Side-chain changes in a nanobody against FliT

The target was the flagellar protein FliT from Aliamphritea: MIDALRKILQLSEQILEAAEAQNWQAVETLQQQRELASEETKLTDVPQDKDTSLQAEDLIRHISQIDEKSLVLIEANRQELIKEKLQSNKRNKMARAYQNQPKY

The starting nanobody, numbered sequentially rather than by an antibody scheme: EVQLQESGGGLVQAGGSLRLSCAASGRTSILKAMGWFRQAPGKEREFVAEIFLGIGVTYYADSVKGRFTISRDNAKNTVYLQMNSLKPEDTAVYYCAARDGFFSRYDYWGQGTQVTVSS

Predicted complex (target, then binder):
């Protein structure tokens, strides 16, 4: 369990770094790798000893915090792409209207 | 096979409170986390809250932090979402979801329960 969670943490950190660098292809590839690592946790049980439980708790909290940051950046990029598409549509509509009106 | 059943949705005034429940049945021992998602009309489904089973770690979307609390009754295989200080923008269908890896996809979903917050 701990080794799988550390692998997930490393991938989550790499996803955040890629999102900060606006490398969206790397984000997609790393998300696929993280999903494979997450599949490894399906066979693990919650640890019984206190030290392992505390390590797992710290890893889970850290992964979740990184994921929140990554999601903010990923969603901001998605919204920016939507905005640029709408602005491009507005420019095309305005250009057609300008072509149909006499110049002052 | 895991089955999830939500309950507790309804109509509530802004500023009010509501408590959702999700009862899990079937092979519930395989579950690593349970959580809540919501979907407003015309919007994408969004994460609300999650609890990691056994460890008890919770996580919340920023939009609900301080207002919503996720908890679990281990004896009943039931997860709760206490929703306080409700706003009209909290209006959505709320879905219970579960996953059998700690950060795997959520593969198990309930049918959803409507929450409507009037202004």

Every structure and binding effect described here was computed, not measured.

Step 1 made the change D100T in the binder's CDR3, and predicted binding was essentially unchanged. D100 had packed against target K42 and formed a salt bridge with it. Threonine kept the packing without the charge, which suggested that the salt bridge contributed little. The starting design remained the running best.

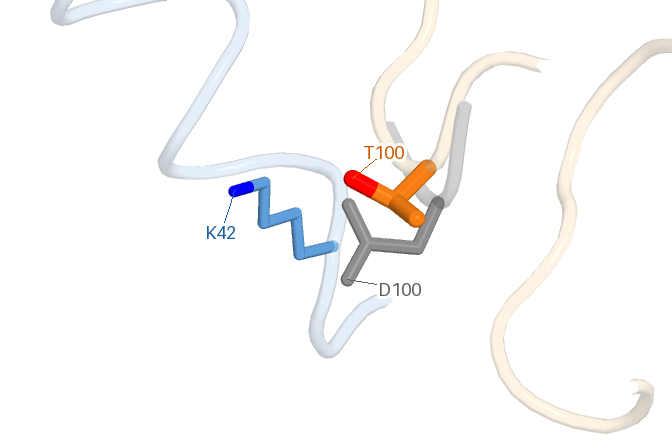
D100T beside target K42, with the old side chain gray, the new one orange and target residues blue. These views use one predicted model apiece and draw its polar contacts as dashes; the text goes by what most predictions agree on, which may be fewer bonds.

Step 2, F52Y+S104P, greatly reduced predicted binding and was dropped. Binder F52, in CDR2, had rested on target I60, while S104, in CDR3, had only grazed target E35 and S38. The variant could not be placed reliably on the target. Proline restricts the backbone and may have distorted the loop, but the two changes were not separated.

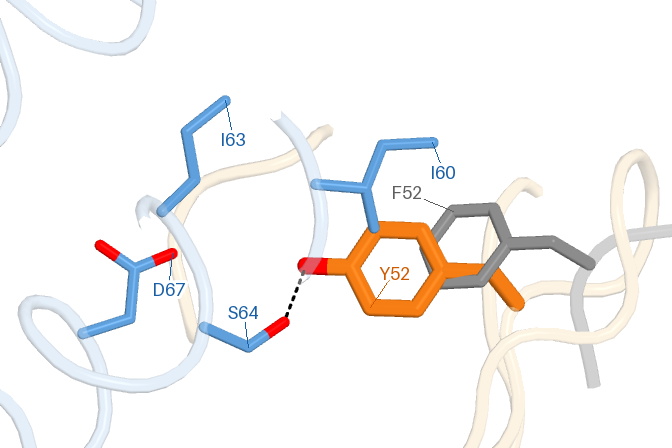
F52Y with target I60, I63, S64 and D67.

Step 3 tried D100Q+G101D, which was far inferior by the score. The changes replaced the binder's salt-bridge partner for target K42 and a glycine that lay lightly against target S38, T41 and K42. No dependable binding mode emerged. Since threonine had been tolerated at 100, suspicion fell more on the loss of the small, flexible glycine, though that was only an inference.

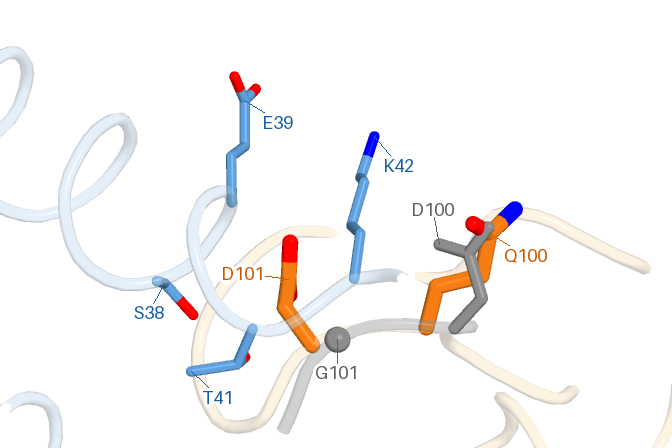
D100Q+G101D with target S38, E39, T41 and K42.

In step 4, V57Y in CDR2 improved predicted binding. Valine had packed on target E57, I60 and R61; tyrosine kept I60 and R61 and reached S64 in place of E57. Its broad ring probably covered this helix face better. Binder I55 also gained contact with target P47, while binder K32 lost a hydrogen bond to the backbone of target K42. V57Y entered the running best.

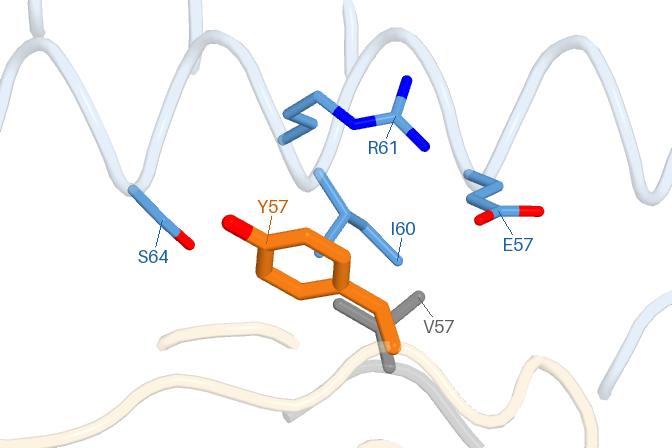
V57Y with target E57, I60, R61 and S64.

Step 5 was F103L in CDR3, and predicted binding fell sharply. Binder F103 had sat among target L5, I8, I60 and I63, with its backbone hydrogen-bonded to target S38. With leucine, the model found no convincing complex. Hydrophobicity alone was evidently not enough, and this nonpolar pocket seemed to need the size and flat shape of the ring. F103 was kept.

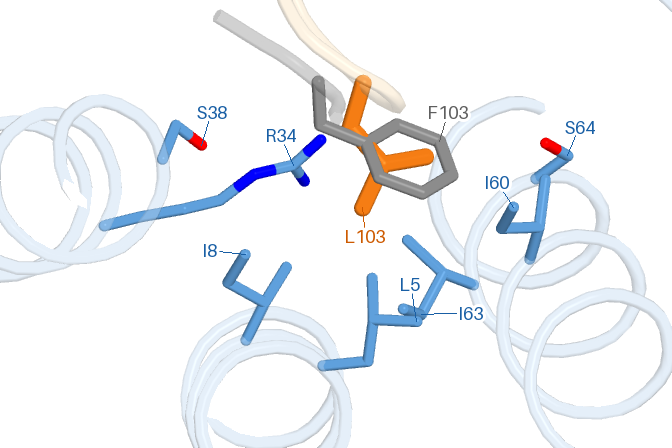
F103L with target L5, I8, R34, S38, I60, I63 and S64.

D100E, in step 6, was superior by the score. Glutamate still packed on target K42 but, despite its charge, did not retain the salt bridge. Binder K32, in CDR1, newly packed on target V46. The longer side chain may have let the loops settle differently, though the contacts at 100 did not explain the gain. The running best now carried V57Y+D100E.

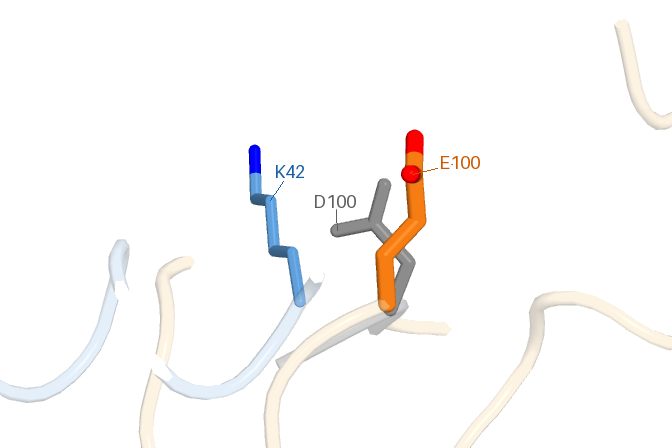
D100E beside target K42.

Step 7 combined L53F+Y59R in CDR2 and left predicted binding about the same. Leucine and phenylalanine at 53 both merely brushed target V46. Binder Y59 had packed on target S64 and E68 and hydrogen-bonded to E68, whereas arginine hardly reached either, despite a charge complementary to E68. Binder K32 and S104 also lost their packing on target V46 and S38, respectively. These contacts appeared dispensable, and the pair was not adopted.

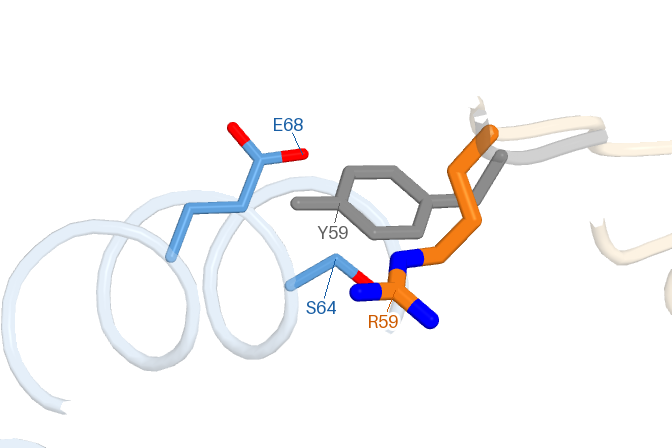
Y59R with target S64 and E68.

With G101N in step 8, predicted binding was greatly reduced. Unlike glycine, asparagine packed on target S38 and hydrogen-bonded to target E39, and binder S104 gained hydrogen bonds to target E35 and E39. However, S104 lost its packing on S38, and binder F103 lost contact with target L5. A side chain at 101 probably disturbed the seating of F103, at a cost that exposed hydrogen bonds could not repay. This agreed with step 3, and glycine stayed.

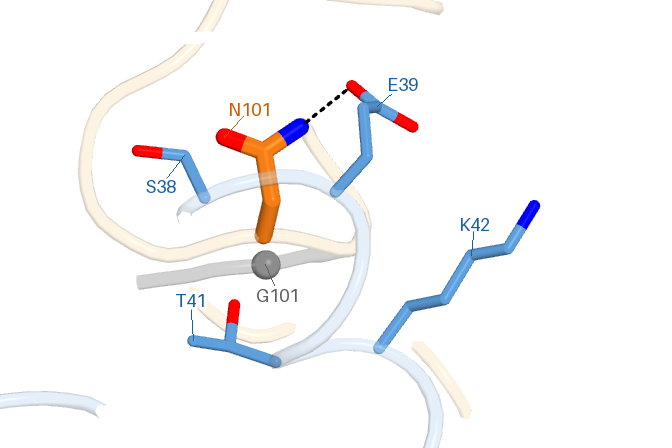
G101N with target S38, E39, T41 and K42.

Step 9 introduced F52Y+F102M, and predicted binding improved. Tyrosine at 52 packed on target I60 as phenylalanine had. Methionine at 102, in CDR3, preserved the contacts with target M1, L5, T41 and I60 and the backbone hydrogen bond to T41. Binder I55 gained target V46, and binder S104 lost its packing on target S38. Flexible methionine may have fitted this largely nonpolar patch better, but neither change could be credited alone. Both joined the running best, and the tolerance of Y52 pointed to proline as the likelier problem in step 2.

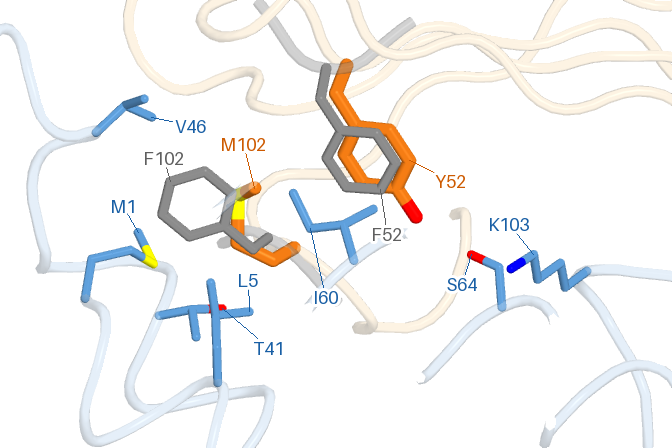
F52Y+F102M with target M1, L5, T41, V46, I60 and S64.

The pair in step 10, Y52N+E100Y, proved far inferior by the score and was discarded. Binder Y52 had packed on target I60 and E100 on target K42, and the variant had no reliable placement. Asparagine may have been too small and polar to cover I60, or tyrosine too bulky beside K42.

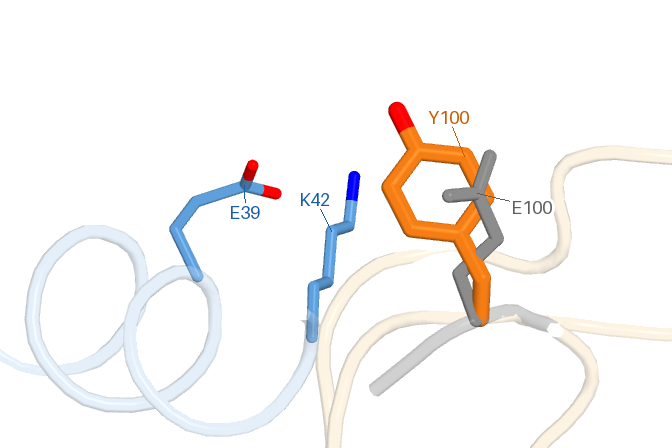
E100Y with target E39 and K42, the variant laid onto the earlier design's pose.

Step 11, Y52F+Y59N, improved predicted binding. The restored phenylalanine still packed on target I60. Asparagine at 59 traded the tyrosine's packing on target S64 and hydrogen bond to target E68 for a hydrogen bond to S64, and the backbone of binder R105 regained a hydrogen bond to target E35. A short amide plausibly suited the nearby serine, although its effect was not isolated. The running best became V57Y+Y59N+D100E+F102M.

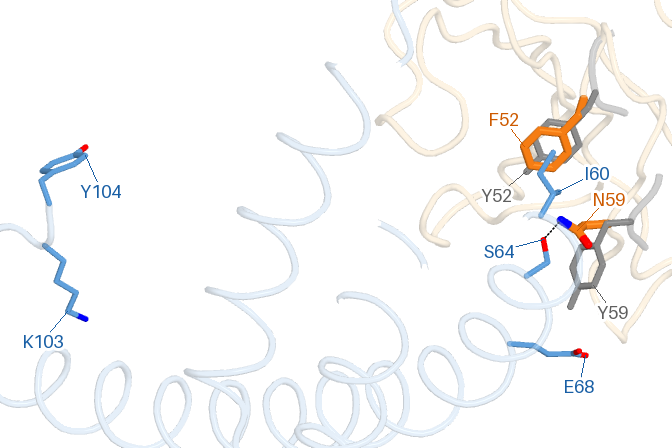
Y52F+Y59N with target I60, S64 and E68.

Step 12 tested Y57R, and the reduction in predicted binding was large. Binder Y57 had packed on target I60 and R61; arginine kept only I60, and the binder shifted on the target. Losing the ring and bringing a positive charge near R61 were both plausible causes. Tyrosine was retained.

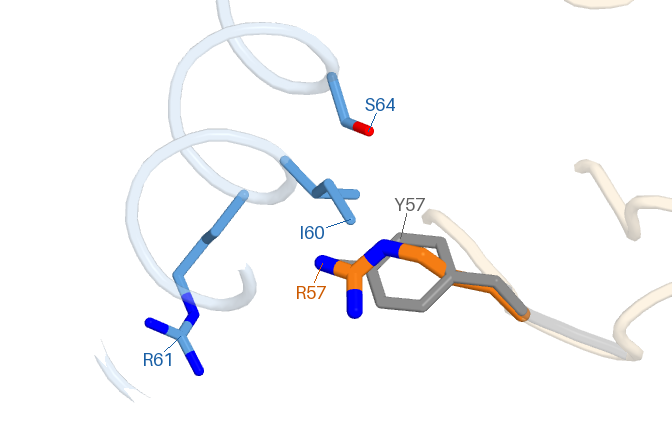
Y57R with target I60, R61 and S64, the old binder laid onto the new pose.

After L53V+R105K in step 13, predicted binding was effectively unchanged. Binder L53 had made no consistent contact, and valine only skimmed target V46. Binder R105, in CDR3, had packed on target E35 and bonded to it through the backbone, while lysine held no lasting contact. Both positions looked peripheral, and the running best stood.

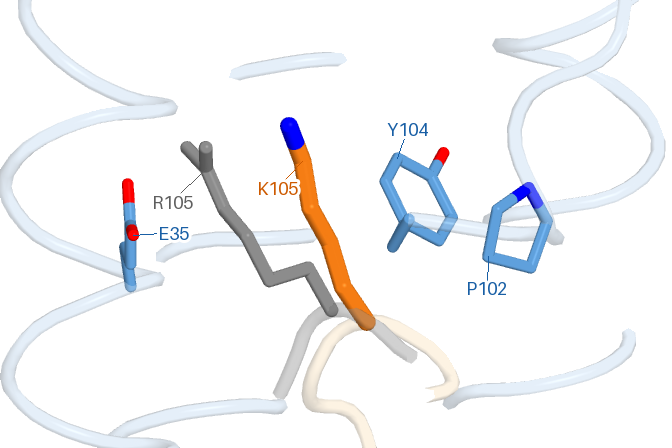
R105K with target E35, P102 and Y104.

Step 14 paired I55H+Y57Q in CDR2 and was inferior by the score. Binder I55 had packed on target V46, E57 and I60; histidine kept V46 and I60 and exchanged E57 for S53 and A56. Glutamine at 57 still touched target I60 and R61. Binder D107 gained a salt bridge with target K42, while binder K32 lost its hydrogen bond to that residue's backbone. The more polar side chains probably covered the nonpolar surface less well, though the loss could not be assigned to either. Neither was kept.

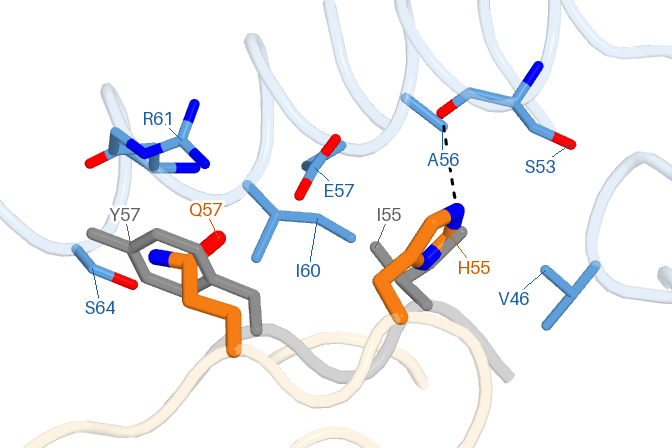
I55H+Y57Q with target V46, S53, A56, E57, I60, R61 and S64.

F103Q, in step 15, reduced predicted binding severely. In the running best, F103 packed on target L5, I8, R34, I60 and I63, and with glutamine the complex could not be modelled with confidence. A polar amide was presumably a poor filling for this pocket, and like leucine it lacked the ring.

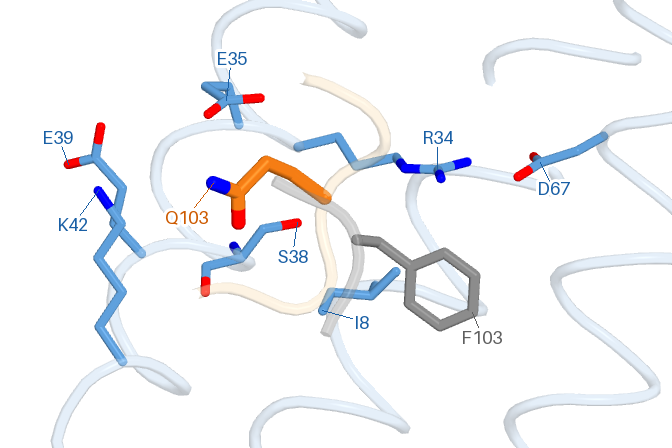
F103Q with target I8, R34, E35, S38, E39, K42 and D67, the variant laid onto the earlier design's pose.

Step 16 made F52W+F103Y, and the result was far inferior by the score. Both the ring on target I60 and the ring in the pocket had been enlarged, and no trustworthy binding mode remained. Tryptophan may have crowded its site, or the tyrosine hydroxyl may have been buried without a partner. The pair was set aside.

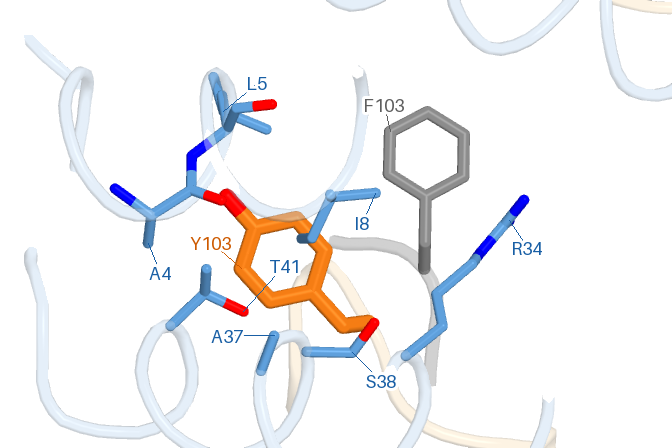
F103Y with target A4, L5, I8, R34, A37, S38 and T41, the variant laid onto the earlier design's pose.

In step 17, F52Y+F103W greatly reduced predicted binding and was not adopted. The model again could not settle on a placement. Because Y52 had been tolerated on target I60 in step 9, tryptophan was the likelier cause, perhaps being too large for the space between target L5, I8, I60 and I63.

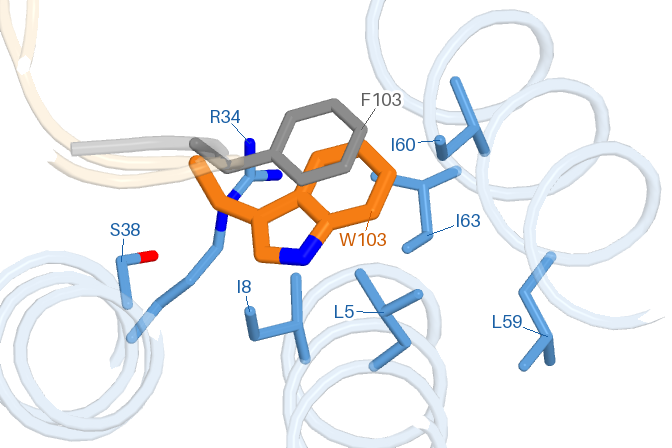
F103W with target L5, I8, R34, S38, L59, I60 and I63, the variant laid onto the earlier design's pose.

The best design overall came from step 11 and carried V57Y+Y59N+D100E+F102M. Its interface was modelled with confidence, and its predicted binding was greatly improved over the start.

Its sequence: EVQLQESGGGLVQAGGSLRLSCAASGRTSILKAMGWFRQAPGKEREFVAEIFLGIGYTNYADSVKGRFTISRDNAKNTVYLQMNSLKPEDTAVYYCAAREGMFSRYDYWGQGTQVTVSS

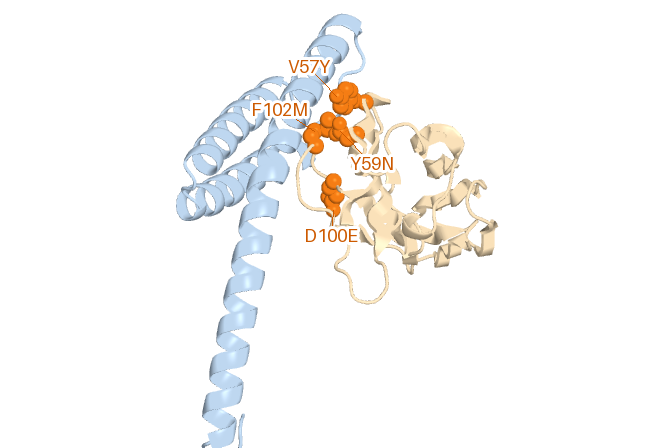
The whole final complex, target pale blue and binder pale orange, with side chains that differ from the start as orange spheres.

Against this target, the predictions favored nonpolar packing around target I60 and the pocket it formed with L5, I8 and I63. In the binder's CDR3, that meant phenylalanine at 103, glycine at 101, and a hydrophobic residue such as methionine at 102, with the backbones of 102 and 103 bonded to target T41 and S38. Glutamate was preferred at 100, even without a salt bridge. In CDR2, the favored set was phenylalanine or tyrosine at 52, isoleucine at 55, tyrosine at 57 across target I60 and R61, and asparagine at 59 facing target S64. Binder 53 and 105 tolerated the changes tried. Binder K32 bonded to the backbone of target T41, K42 and T44, and framework E44 and K65 paired with target R78 and E68, but none of these was tested.

The predictions disfavored every replacement tried for binder F103, an added side chain at 101 and arginine at 57. Less certainly, because they came in pairs, they also argued against proline at 104 and more polar residues at 52 and 55. Extra hydrogen bonds and salt bridges did not make up for changes that appeared to disturb the nonpolar core.